# Editing an antibody against the fimbrin-3 CH domain

The target is the calponin-homology (CH) domain of Arabidopsis thaliana fimbrin-3.

Target sequence: DMTDSEIISWANRKVRIMGRKSQIESFKDKSLSSGLFFLDLLWAVEPRVVNWNLVTKGESDDEKRLNATYIVSVARKLGCSVFLLPEDIVEVNQKMILILTASIMYWSL

Starting antibody Fv, with heavy (HC) and light (LC) chains each numbered sequentially: VH: QVQLVESGGGLVQPGGSLRLSCAASGFTISSVHMSWVRQAPGKGLEWVSAISDHRGLTYYADSVKGRFTISRDNSKNTLYLQMNSLRAEDTAVYYCARPSEETDRANAFGVWGQGTLVTVSS VL: QSALTQPASVSGSPGQSITISCTGTSSDVDDYSTVSWYQQHPGKAPKLMIYGDDDRPSGVSNRFSGSKSGNTASLTISGLQAGDEADYYCSSLIKQTNQQVFGTGTKVEIK

Predicted structure:
């Protein structure tokens, strides 16, 4: 029912309303590999689920993988029923990025 | 058209209680992040508490945690701040505030009420 | 919970530019947070002047501009006018606690 553009706009607005600067232009946005946008988004919809002491800067490959692993863990705790691997985030797998973003949106509604 | 009007301020003894109200018009209060901000006479602004939009999550400054409770009544379109165990340092003008539609950021208070004075004194 | 640090006062002559600093830590003022600025005249509620580090609400003069670098945000007022004499506050959000925090406030004086 919603277009990719509408889902992106929703996600960006959710992050922005909670005072964060991160945003994406598309589900292929290379900045997604750091995991920081998704951690901002998860925090924005449910602040209690993200422990910022577990979040890295997302600059090195190891840091990206830690963030991605944490994202998968948080999404599962919320009951976002996606078949998601940390690699899907780190490598910016467009289809899996869309599914994760939409799952978070649907959970928060 | 968007307007916030605080009421309920007054003189209260230390240890007493007081409930502030913030009547909202021009928007649905549950759709917006709402905050209370206070300012002691001659002092700066201090954020006190917030309640999030639809989900209604609440947040408090450490100085008031456990003593103040933010809430809302959606049928009356009104925000509340229940203040218990009041202390002299709670003396301040209390504002309610929200983001404007243009800014649409919980940390950018574009709309403010006029404030209501709370004085805690023997 | 610590207030963001601002100078107690800044002064300038009519027509000059001044800059007010707002310094925090990585927990409240960094590359990914946003800072807002408020103007307050005596006896009045604060007025939002800058949000999102550098955006101006409708109706705010372009003489007001914002910037942020590292842990410091700045508000610049160009073309100082008598009506700019007021108290100015910055604010941000502490991400670990979801608490908002204001700066200590700066009085702008026109000489």
């Amino acid at each position: 029912d919603m277009t990719d553009s509408e889902i992106i706009s929703w996600a960006n607005r959710k992050v922005r309303i909670m005072g964060r600067k991160s945003q994406i232009e598309s589900f292929k946005d290379k900045s997604l590999s750091s995991g920081l946008f998704f951690l901002d988004l998860l925090w924005a919809v449910e602040p209690r689920v993200v422990n910022w002491n577990l979040v890295t800067k997302g600059e090195s490959d190891d840091e990206k993988r830690l963030n991605a692993t944490y994202i998968v863990s948080v999404a599962r705790k919320l009951g976002c029923s996606v078949f998601l691997l940390p690699e899907d985030i780190v490598e910016v797998n467009q289809k899996m990025i869309l599914i994760l973003t939409a799952s978070i949106m649907y959970w928060s509604l | 058209q968007v307007q916030l009007v605080e009421s309920g301020g007054g003189l209260v003894q230390p240890g007493g209680s007081l409930r502030l109200s913030c009547a909202a018009s021009g928007f649905t209060i549950s759709s917006v992040h709402m905050s209370w901000v206070r300012q002691a006479p001659g002092k700066g602004l201090e954020w006190v508490s917030a309640i999030s939009d639809h989900r209604g999550l609440t947040y408090y400054a450490d100085s008031v945690k456990g003593r103040f409770t933010i809430s809302r009544d959606n049928s009356k379109n009104t925000l509340y701040l229940q203040m218990n165990s009041l202390r002299a340092e709670d003396t301040a003008v209390y504002y309610c505030a929200r983001p404007s539609e243009e800014t649409d950021r919980a940390n950018a208070f574009g709309v403010w009420g006029q404030g209501t004075l709370v004085t805690v004194s023997s | 919970q610590s207030a963001l640090t601002q100078p107690a006062s800044v002064s300038g002559s009519p027509g000059q530019s001044i800059t007010i600093s707002c310094t925090g830590t990585s927990s409240d003022v960094d590359d990914y947070s946003t800072v807002s600025w408020y103007q307050q005249h005596p006896g009045k509620a604060p007025k939002l002047m800058i949000y999102g580090d550098d955006d101006r609400p409708s109706g705010v003069s372009n003489r007001f501009s914002g910037s942020k670098s590292g842990n410091t945000a700045s508000l610049t007022i160009s073309g100082l006018q008598a009506g700019d004499e007021a108290d100015y506050y910055c604010s941000s959000l502490i991400k670990q606690t979801n608490q908002q925090v204001f700066g200590t406030g700066t009085k702008v004086e026109i000489k």

Every structure here is predicted, and every binding outcome is inferred from those predictions rather than measured.

## 1. HC R55W

Problem: HC Arg55, in CDR-H2, forms a salt bridge with target Glu46, hydrogen-bonds to the Val45 backbone and rests against Trp107, near Arg48. Is predicted binding stronger or weaker with R55W?

Solution: Much weaker, so the starting design remains the parent sequence. The variant cannot be placed reliably. A rigid, neutral ring probably suits this partly polar site less than flexible arginine does.

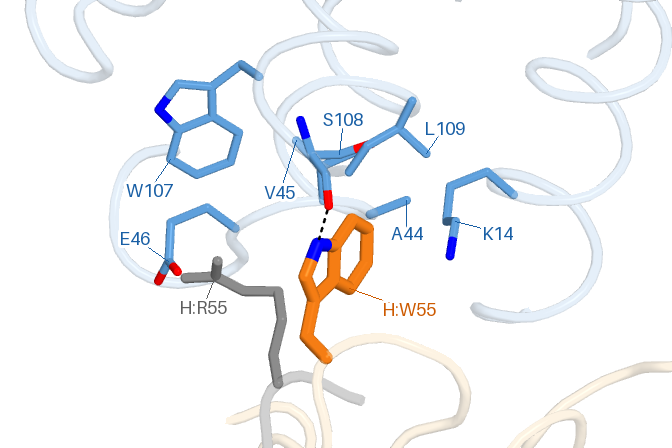
HC R55W near target Val45, Glu46 and Trp107, with the old side chain gray, the new one orange and target residues blue. In every panel, a dashed line is a polar contact in that particular model; the text follows the consensus of the predictions, so the two can differ.

## 2. LC D53L

Problem: LC Asp53, in CDR-L2, lies against target Lys21 and forms a salt bridge with it. Does D53L help or hurt predicted binding?

Solution: It hurts greatly and is dropped. No dependable binding geometry emerges. Leucine could touch the lysine's hydrocarbon stem, but presumably leaves its charge unpaired.

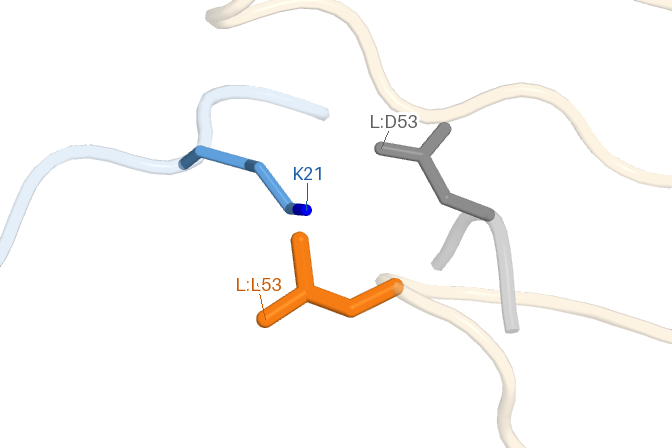
LC D53L beside target Lys21, overlaid on the earlier pose.

## 3. LC D53N

Problem: Is the antibody predicted to bind better with D53N, which replaces the same LC partner of target Lys21?

Solution: No, far worse, and aspartate stays. The pose is again uncertain. Asparagine nearly matches aspartate in shape and still hydrogen-bonds, which suggests that the negative charge matters.

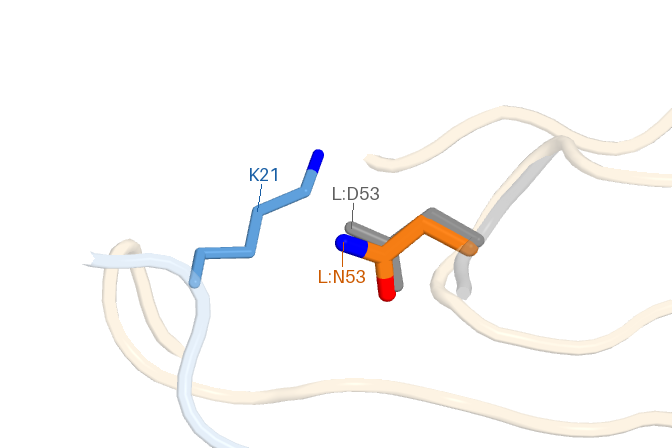
LC D53N beside target Lys21, overlaid on the earlier pose.

## 4. HC H33Y, N107L; LC K95W, Q96I

Problem: HC His33 grazes target Ile17 and Met18, and HC Asn107 grazes Gly19. In CDR-L3, LC Lys95 and Gln96 touch target Trp52, with the lysine near Arg20. Do these edits make predicted binding stronger or weaker?

Solution: Much weaker, and none is kept. The complex is too uncertain to interpret. Added bulk or lost polarity could be responsible, but no edit can be singled out.

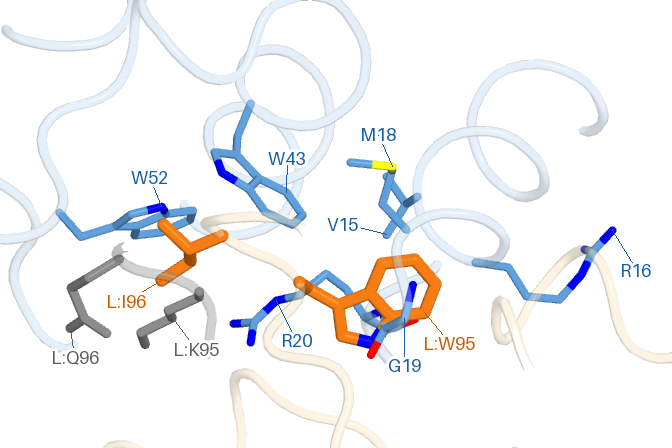
LC K95W and Q96I near target Arg20, Trp43 and Trp52, overlaid on the earlier pose.

## 5. LC T34P

Problem: LC Thr34, in CDR-L1, touches target Lys21 and hydrogen-bonds to the Gly19 backbone through its own backbone and side chain. Does T34P help or hurt in the prediction?

Solution: It hurts badly, so threonine stays. The variant has no trustworthy placement. Proline lacks a backbone NH and constrains the chain, likely spoiling the pairing between the loops.

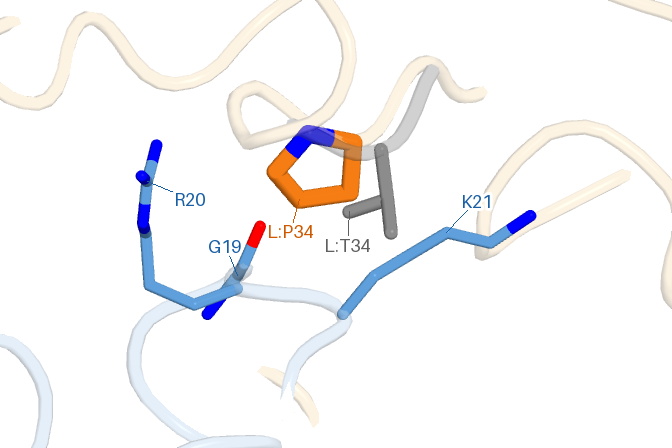
LC T34P beside target Gly19, Arg20 and Lys21, overlaid on the earlier pose.

## 6. HC L57S, N107F, F109L; LC S33A

Problem: HC Leu57 touches target Pro47, HC Asn107 brushes Gly19, and HC Phe109 makes no consistent contact. LC Ser33 skims target Gly19 through Lys21. Is the variant predicted to bind better?

Solution: No, about the same, and the parent sequence stands. HC Phe107 meets target Met18 and LC Asp30 pairs with Arg20. However, HC Ser57 leaves Pro47 and HC Arg55 loses Glu46. Gains and losses may cancel.

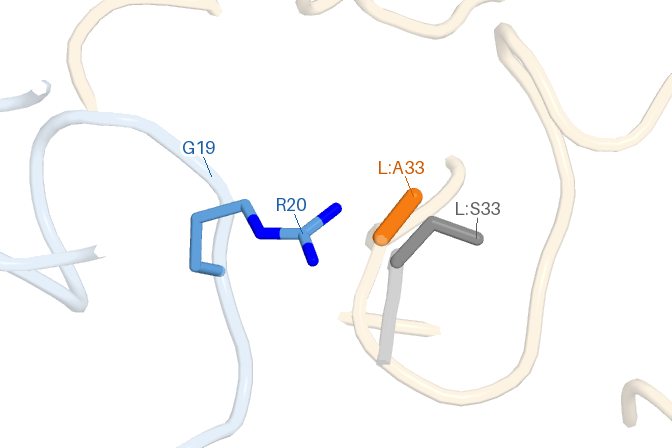
LC S33A beside target Gly19 and Arg20.

## 7. LC D53Y

Problem: LC Asp53 still pairs with target Lys21. Is modelled binding stronger or weaker with D53Y?

Solution: Far weaker, and the edit is discarded. No clear pose results. Like leucine and asparagine, tyrosine is neutral, again pointing to the lost charge.

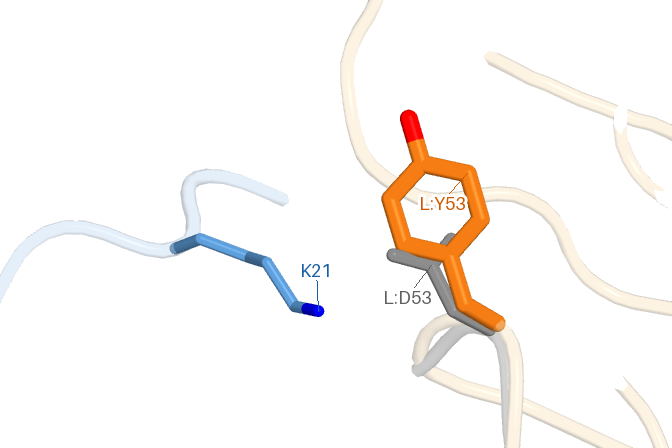
LC D53Y beside target Lys21, overlaid on the earlier pose.

## 8. HC R105E

Problem: HC Arg105, in CDR-H3, lies against target Arg16, bringing their positive charges together. Does R105E help or hurt predicted binding?

Solution: It helps, and this variant becomes the parent sequence. HC Glu105 forms a salt bridge with Arg16, taking over from HC Asp104, while LC Asp30 pairs with target Arg20. Relieving repulsion along this basic helix is the likely benefit.

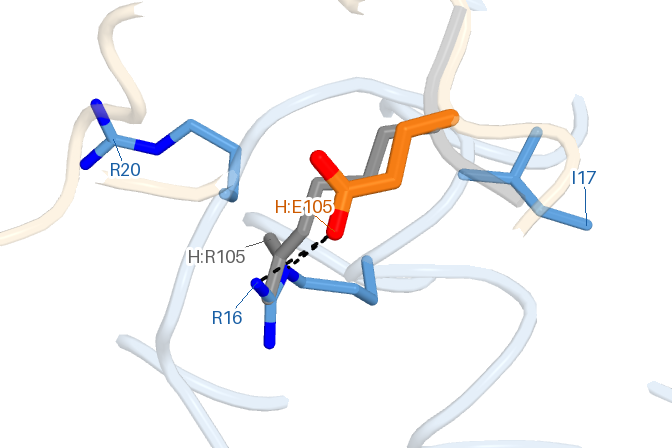
HC R105E near target Arg16, Ile17 and Arg20.

## 9. HC Y59W; LC Y32W, K95L, Q96W

Problem: HC Tyr59 grazes target Pro47. LC Tyr32 touches target Ser22 and pairs with the Lys21 backbone. LC Lys95, near target Arg20, joins LC Gln96 against Trp52. Is the variant predicted to bind better?

Solution: No, worse, and it is set aside. Yet LC Trp32 adds contact with target Arg20 and Leu36, and LC Leu95 nestles among Arg20, Trp43 and Trp52. The contacts do not explain the decline.

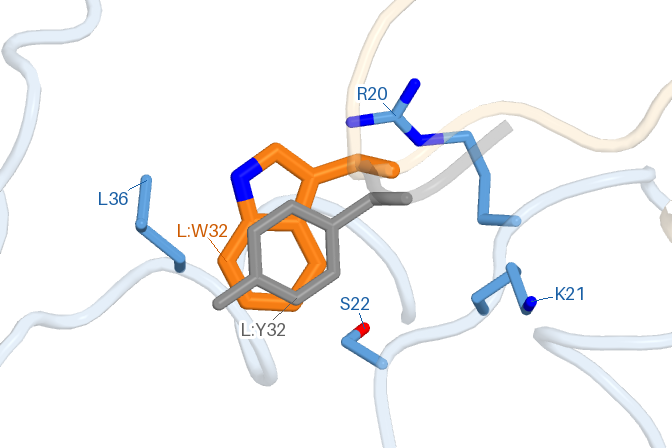
LC Y32W among target Arg20, Lys21, Ser22 and Leu36.

## 10. HC H54K, L57R; LC P57L, N98M

Problem: HC His54 hydrogen-bonds to the target's Ser108 backbone, and HC Leu57 skims Glu46 through Arg48. LC Pro57 has no regular partner, while LC Asn98 touches target Trp43. Is predicted binding stronger or weaker after these edits?

Solution: Stronger, and all enter the parent sequence. HC Lys54 keeps the hydrogen bond, and HC Arg57 takes over target Glu46 from HC Arg55. LC Met98 spreads across target Met18, Trp43 and Pro47. Flexible, nonpolar methionine plausibly suits that patch, though its contribution is not isolated.

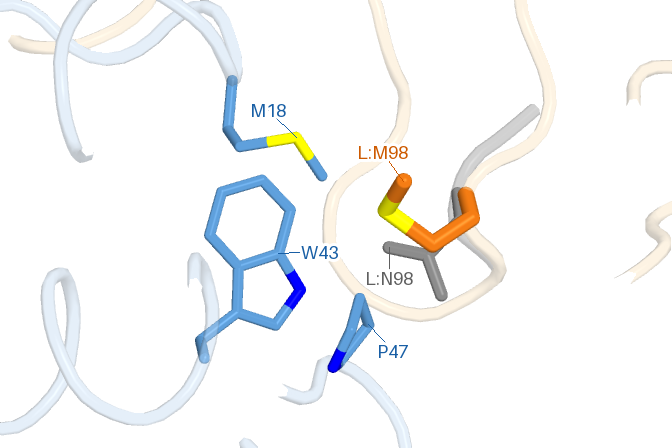
LC N98M against target Met18, Trp43 and Pro47.

## 11. LC D30Y

Problem: LC Asp30, in CDR-L1, forms a salt bridge with target Arg20. Does D30Y help or hurt modelled binding?

Solution: It helps and is carried forward. LC Tyr30 only brushes target Arg20 and Leu36, and HC Glu105 loses its bridge to Arg16. Meanwhile LC Tyr32 shifts its backbone hydrogen bond from target Lys21 to Arg20, and LC Ser33 settles against Gly19. The loop may sit better, but the contacts give no clear explanation.

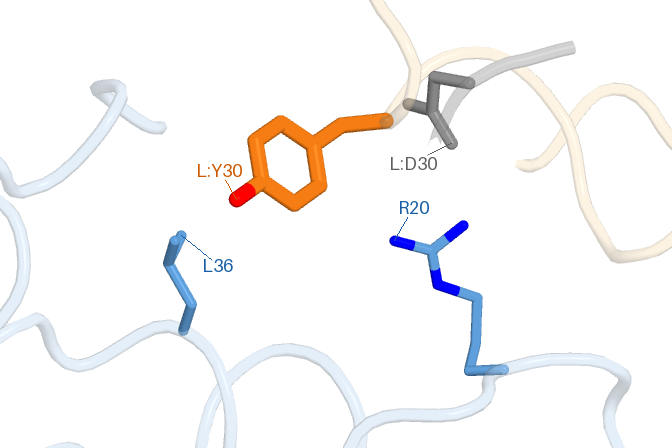
LC D30Y near target Arg20 and Leu36, with the old binder overlaid on the new pose.

## 12. HC D104E; LC V29P, Y30D, S33T

Problem: HC Asp104 pairs with target Arg13. LC Val29 has no lasting contact, LC Tyr30 grazes target Arg20 and Leu36, and LC Ser33 touches Gly19. Is the variant predicted to bind better?

Solution: Yes, better, making it the parent sequence. HC Glu104 and LC Thr33 keep their positions' partners, and the restored LC Asp30 regains Arg20. New salt bridges join LC Asp28 to target Lys57 and LC Asp55 to target Arg16. Wider charge pairing may explain the gain, perhaps with LC Pro29 shaping the loop, but the edits cannot be separated.

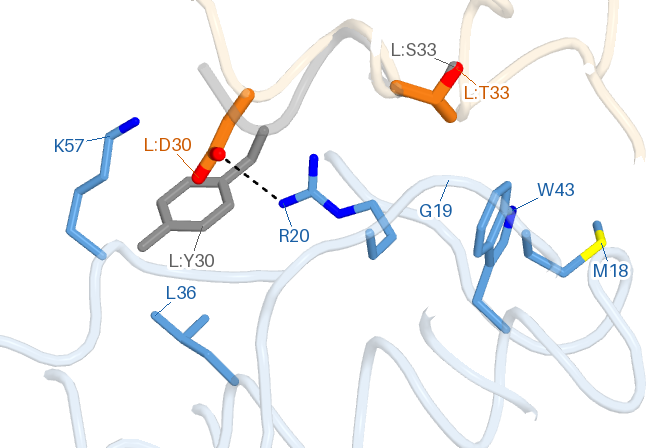
LC S33T and Y30D near target Gly19, Arg20 and Leu36.

## 13. HC E105D

Problem: HC Glu105 now only skims target Arg16 and Ile17. Is predicted binding stronger or weaker with E105D?

Solution: Neither; it is about equal, and glutamate stays. HC Asp105 grazes just Ile17. Avoiding a positive charge here seems more important than the acid's length.

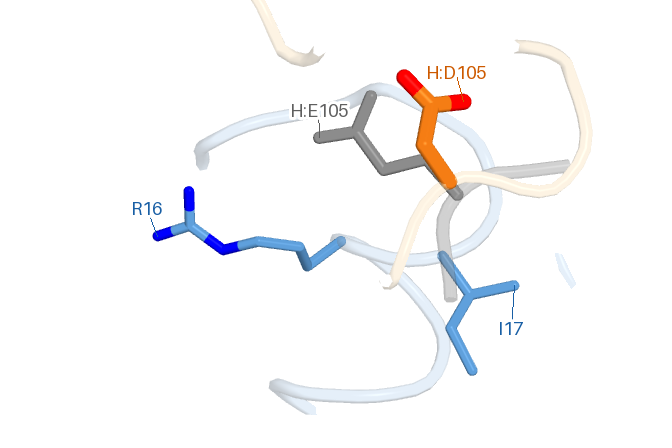
HC E105D beside target Arg16 and Ile17.

## 14. LC Y32S, D53H, D55E, K95R

Problem: LC Tyr32 hydrogen-bonds through its backbone to target Arg20. LC Asp53 and Asp55 pair with target Lys21 and Arg16, respectively. LC Lys95 lies among target Arg20, Trp43 and Trp52. Do these edits help or hurt predicted binding?

Solution: They hurt and are dropped. LC Arg95 gains a salt bridge to target Asp40, and LC Glu55 reaches both Arg16 and Lys21. But LC His53 touches Lys21 without bridging to it, and LC Asp28 loses target Lys57. Removing Asp53 is a plausible but unproven cause.

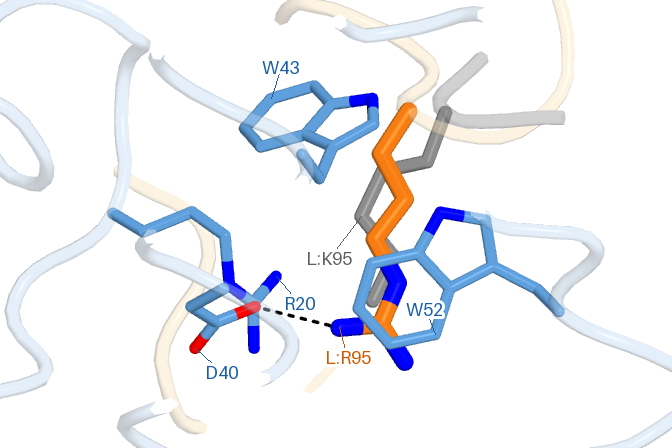
LC K95R among target Arg20, Asp40, Trp43 and Trp52.

## 15. HC E105D; LC D28R, D53E, L93F

Problem: HC Glu105 skims target Arg16 and Ile17. LC Asp28 pairs with target Lys57, LC Asp53 with Lys21, and LC Leu93 touches Trp43. Is the variant predicted to bind better?

Solution: No, far worse, so the parent sequence stands. LC Phe93 keeps Trp43, but LC Arg28 and Glu53 both lose their salt bridges. Since E105D alone changes little, the LC edits are likelier causes. Position 28 reverses its charge, and position 53 may need aspartate's length as well as its charge.

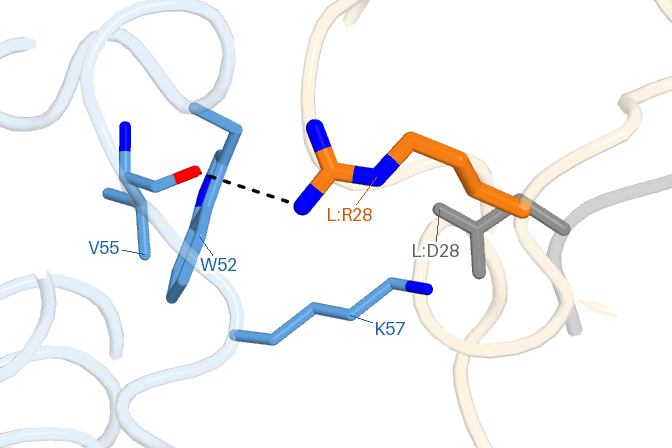
LC D28R near target Trp52, Val55 and Lys57.

## 16. LC G52T

Problem: LC Gly52, in CDR-L2, hydrogen-bonds through its backbone to target Lys21. Is predicted binding stronger or weaker with G52T?

Solution: Neither; it is about equal, and glycine stays. LC Thr52 gives up that bond and leans against target Arg16, apparently an even trade.

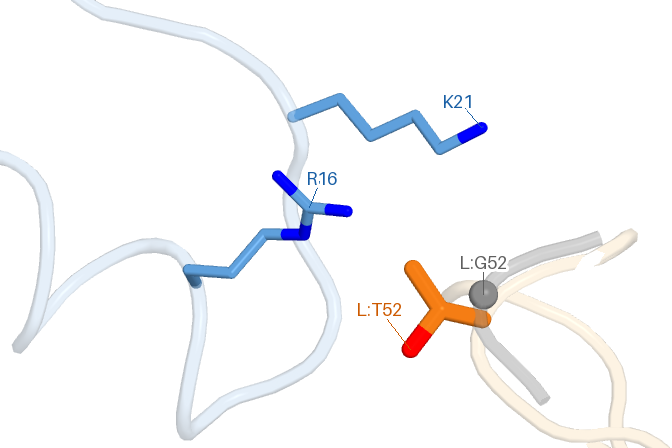
LC G52T near target Arg16 and Lys21.

## 17. HC R57S

Problem: HC Arg57 pairs with target Glu46 but also lies against positively charged Arg48. Does R57S help or hurt predicted binding?

Solution: Neither, and arginine stays. HC Ser57 only grazes Arg48, while HC Tyr59 meets that residue and HC Lys54 touches target Ser108. Arginine's attraction and repulsion may roughly cancel.

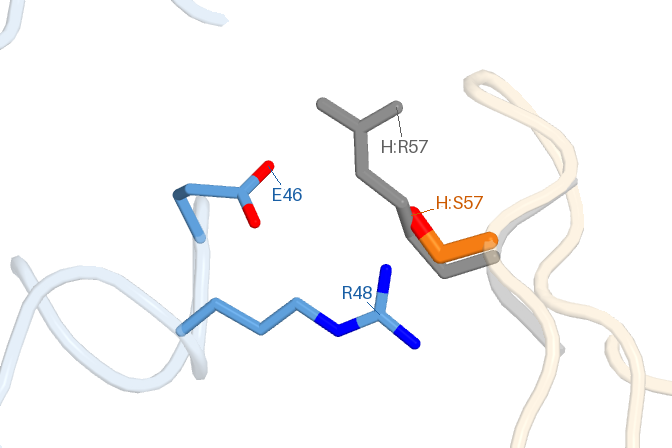
HC R57S near target Glu46 and Arg48.

## What this target wants

Variant 12 is the best overall, with a confidently modelled interface and far better predicted binding than the start. It carries HC H54K, L57R, D104E and R105E, plus LC V29P, S33T, P57L and N98M.

Final sequence: VH: QVQLVESGGGLVQPGGSLRLSCAASGFTISSVHMSWVRQAPGKGLEWVSAISDKRGRTYYADSVKGRFTISRDNSKNTLYLQMNSLRAEDTAVYYCARPSEETEEANAFGVWGQGTLVTVSS VL: QSALTQPASVSGSPGQSITISCTGTSSDPDDYTTVSWYQQHPGKAPKLMIYGDDDRLSGVSNRFSGSKSGNTASLTISGLQAGDEADYYCSSLIKQTMQQVFGTGTKVEIK

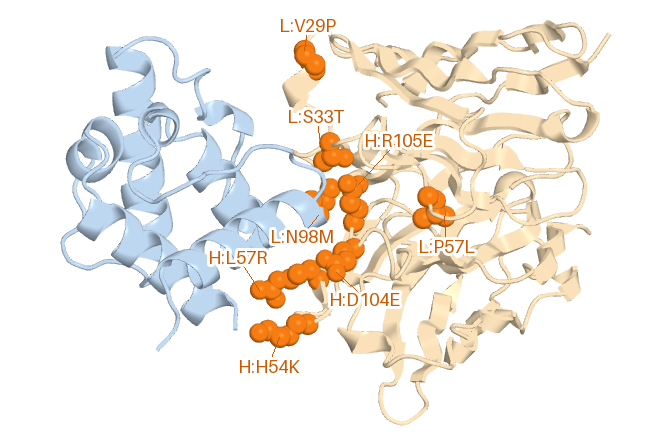
The final complex, with the target pale blue, the binder pale orange and side chains that differ from the start as orange spheres.

The predictions favor acids facing the target's basic residues. The clearest case is LC Asp53 at target Lys21. HC Glu104 meets target Arg13, while LC Asp55, Asp28 and Asp30 meet Arg16, Lys57 and Arg20, although position 30 also accepts tyrosine. HC 105 takes either acid.

They also favor preserving the backbone pairing of LC Thr34 with target Gly19 and HC Ala106 with target Ile17. Nonpolar LC Leu93 and Met98 cover target Trp43, with LC Lys95 reaching across to Trp52. HC Arg55 suits the site at target Glu46 and Trp107, whereas HC 57 is permissive.

The modelled outcomes argue against neutral residues at LC 53, proline at LC 34, tryptophan at HC 55 and arginine at HC 105. Neither variant with a group of bulky hydrophobic edits at and beyond LC 95 and 96 improves predicted binding, so added contact alone is a poor guide.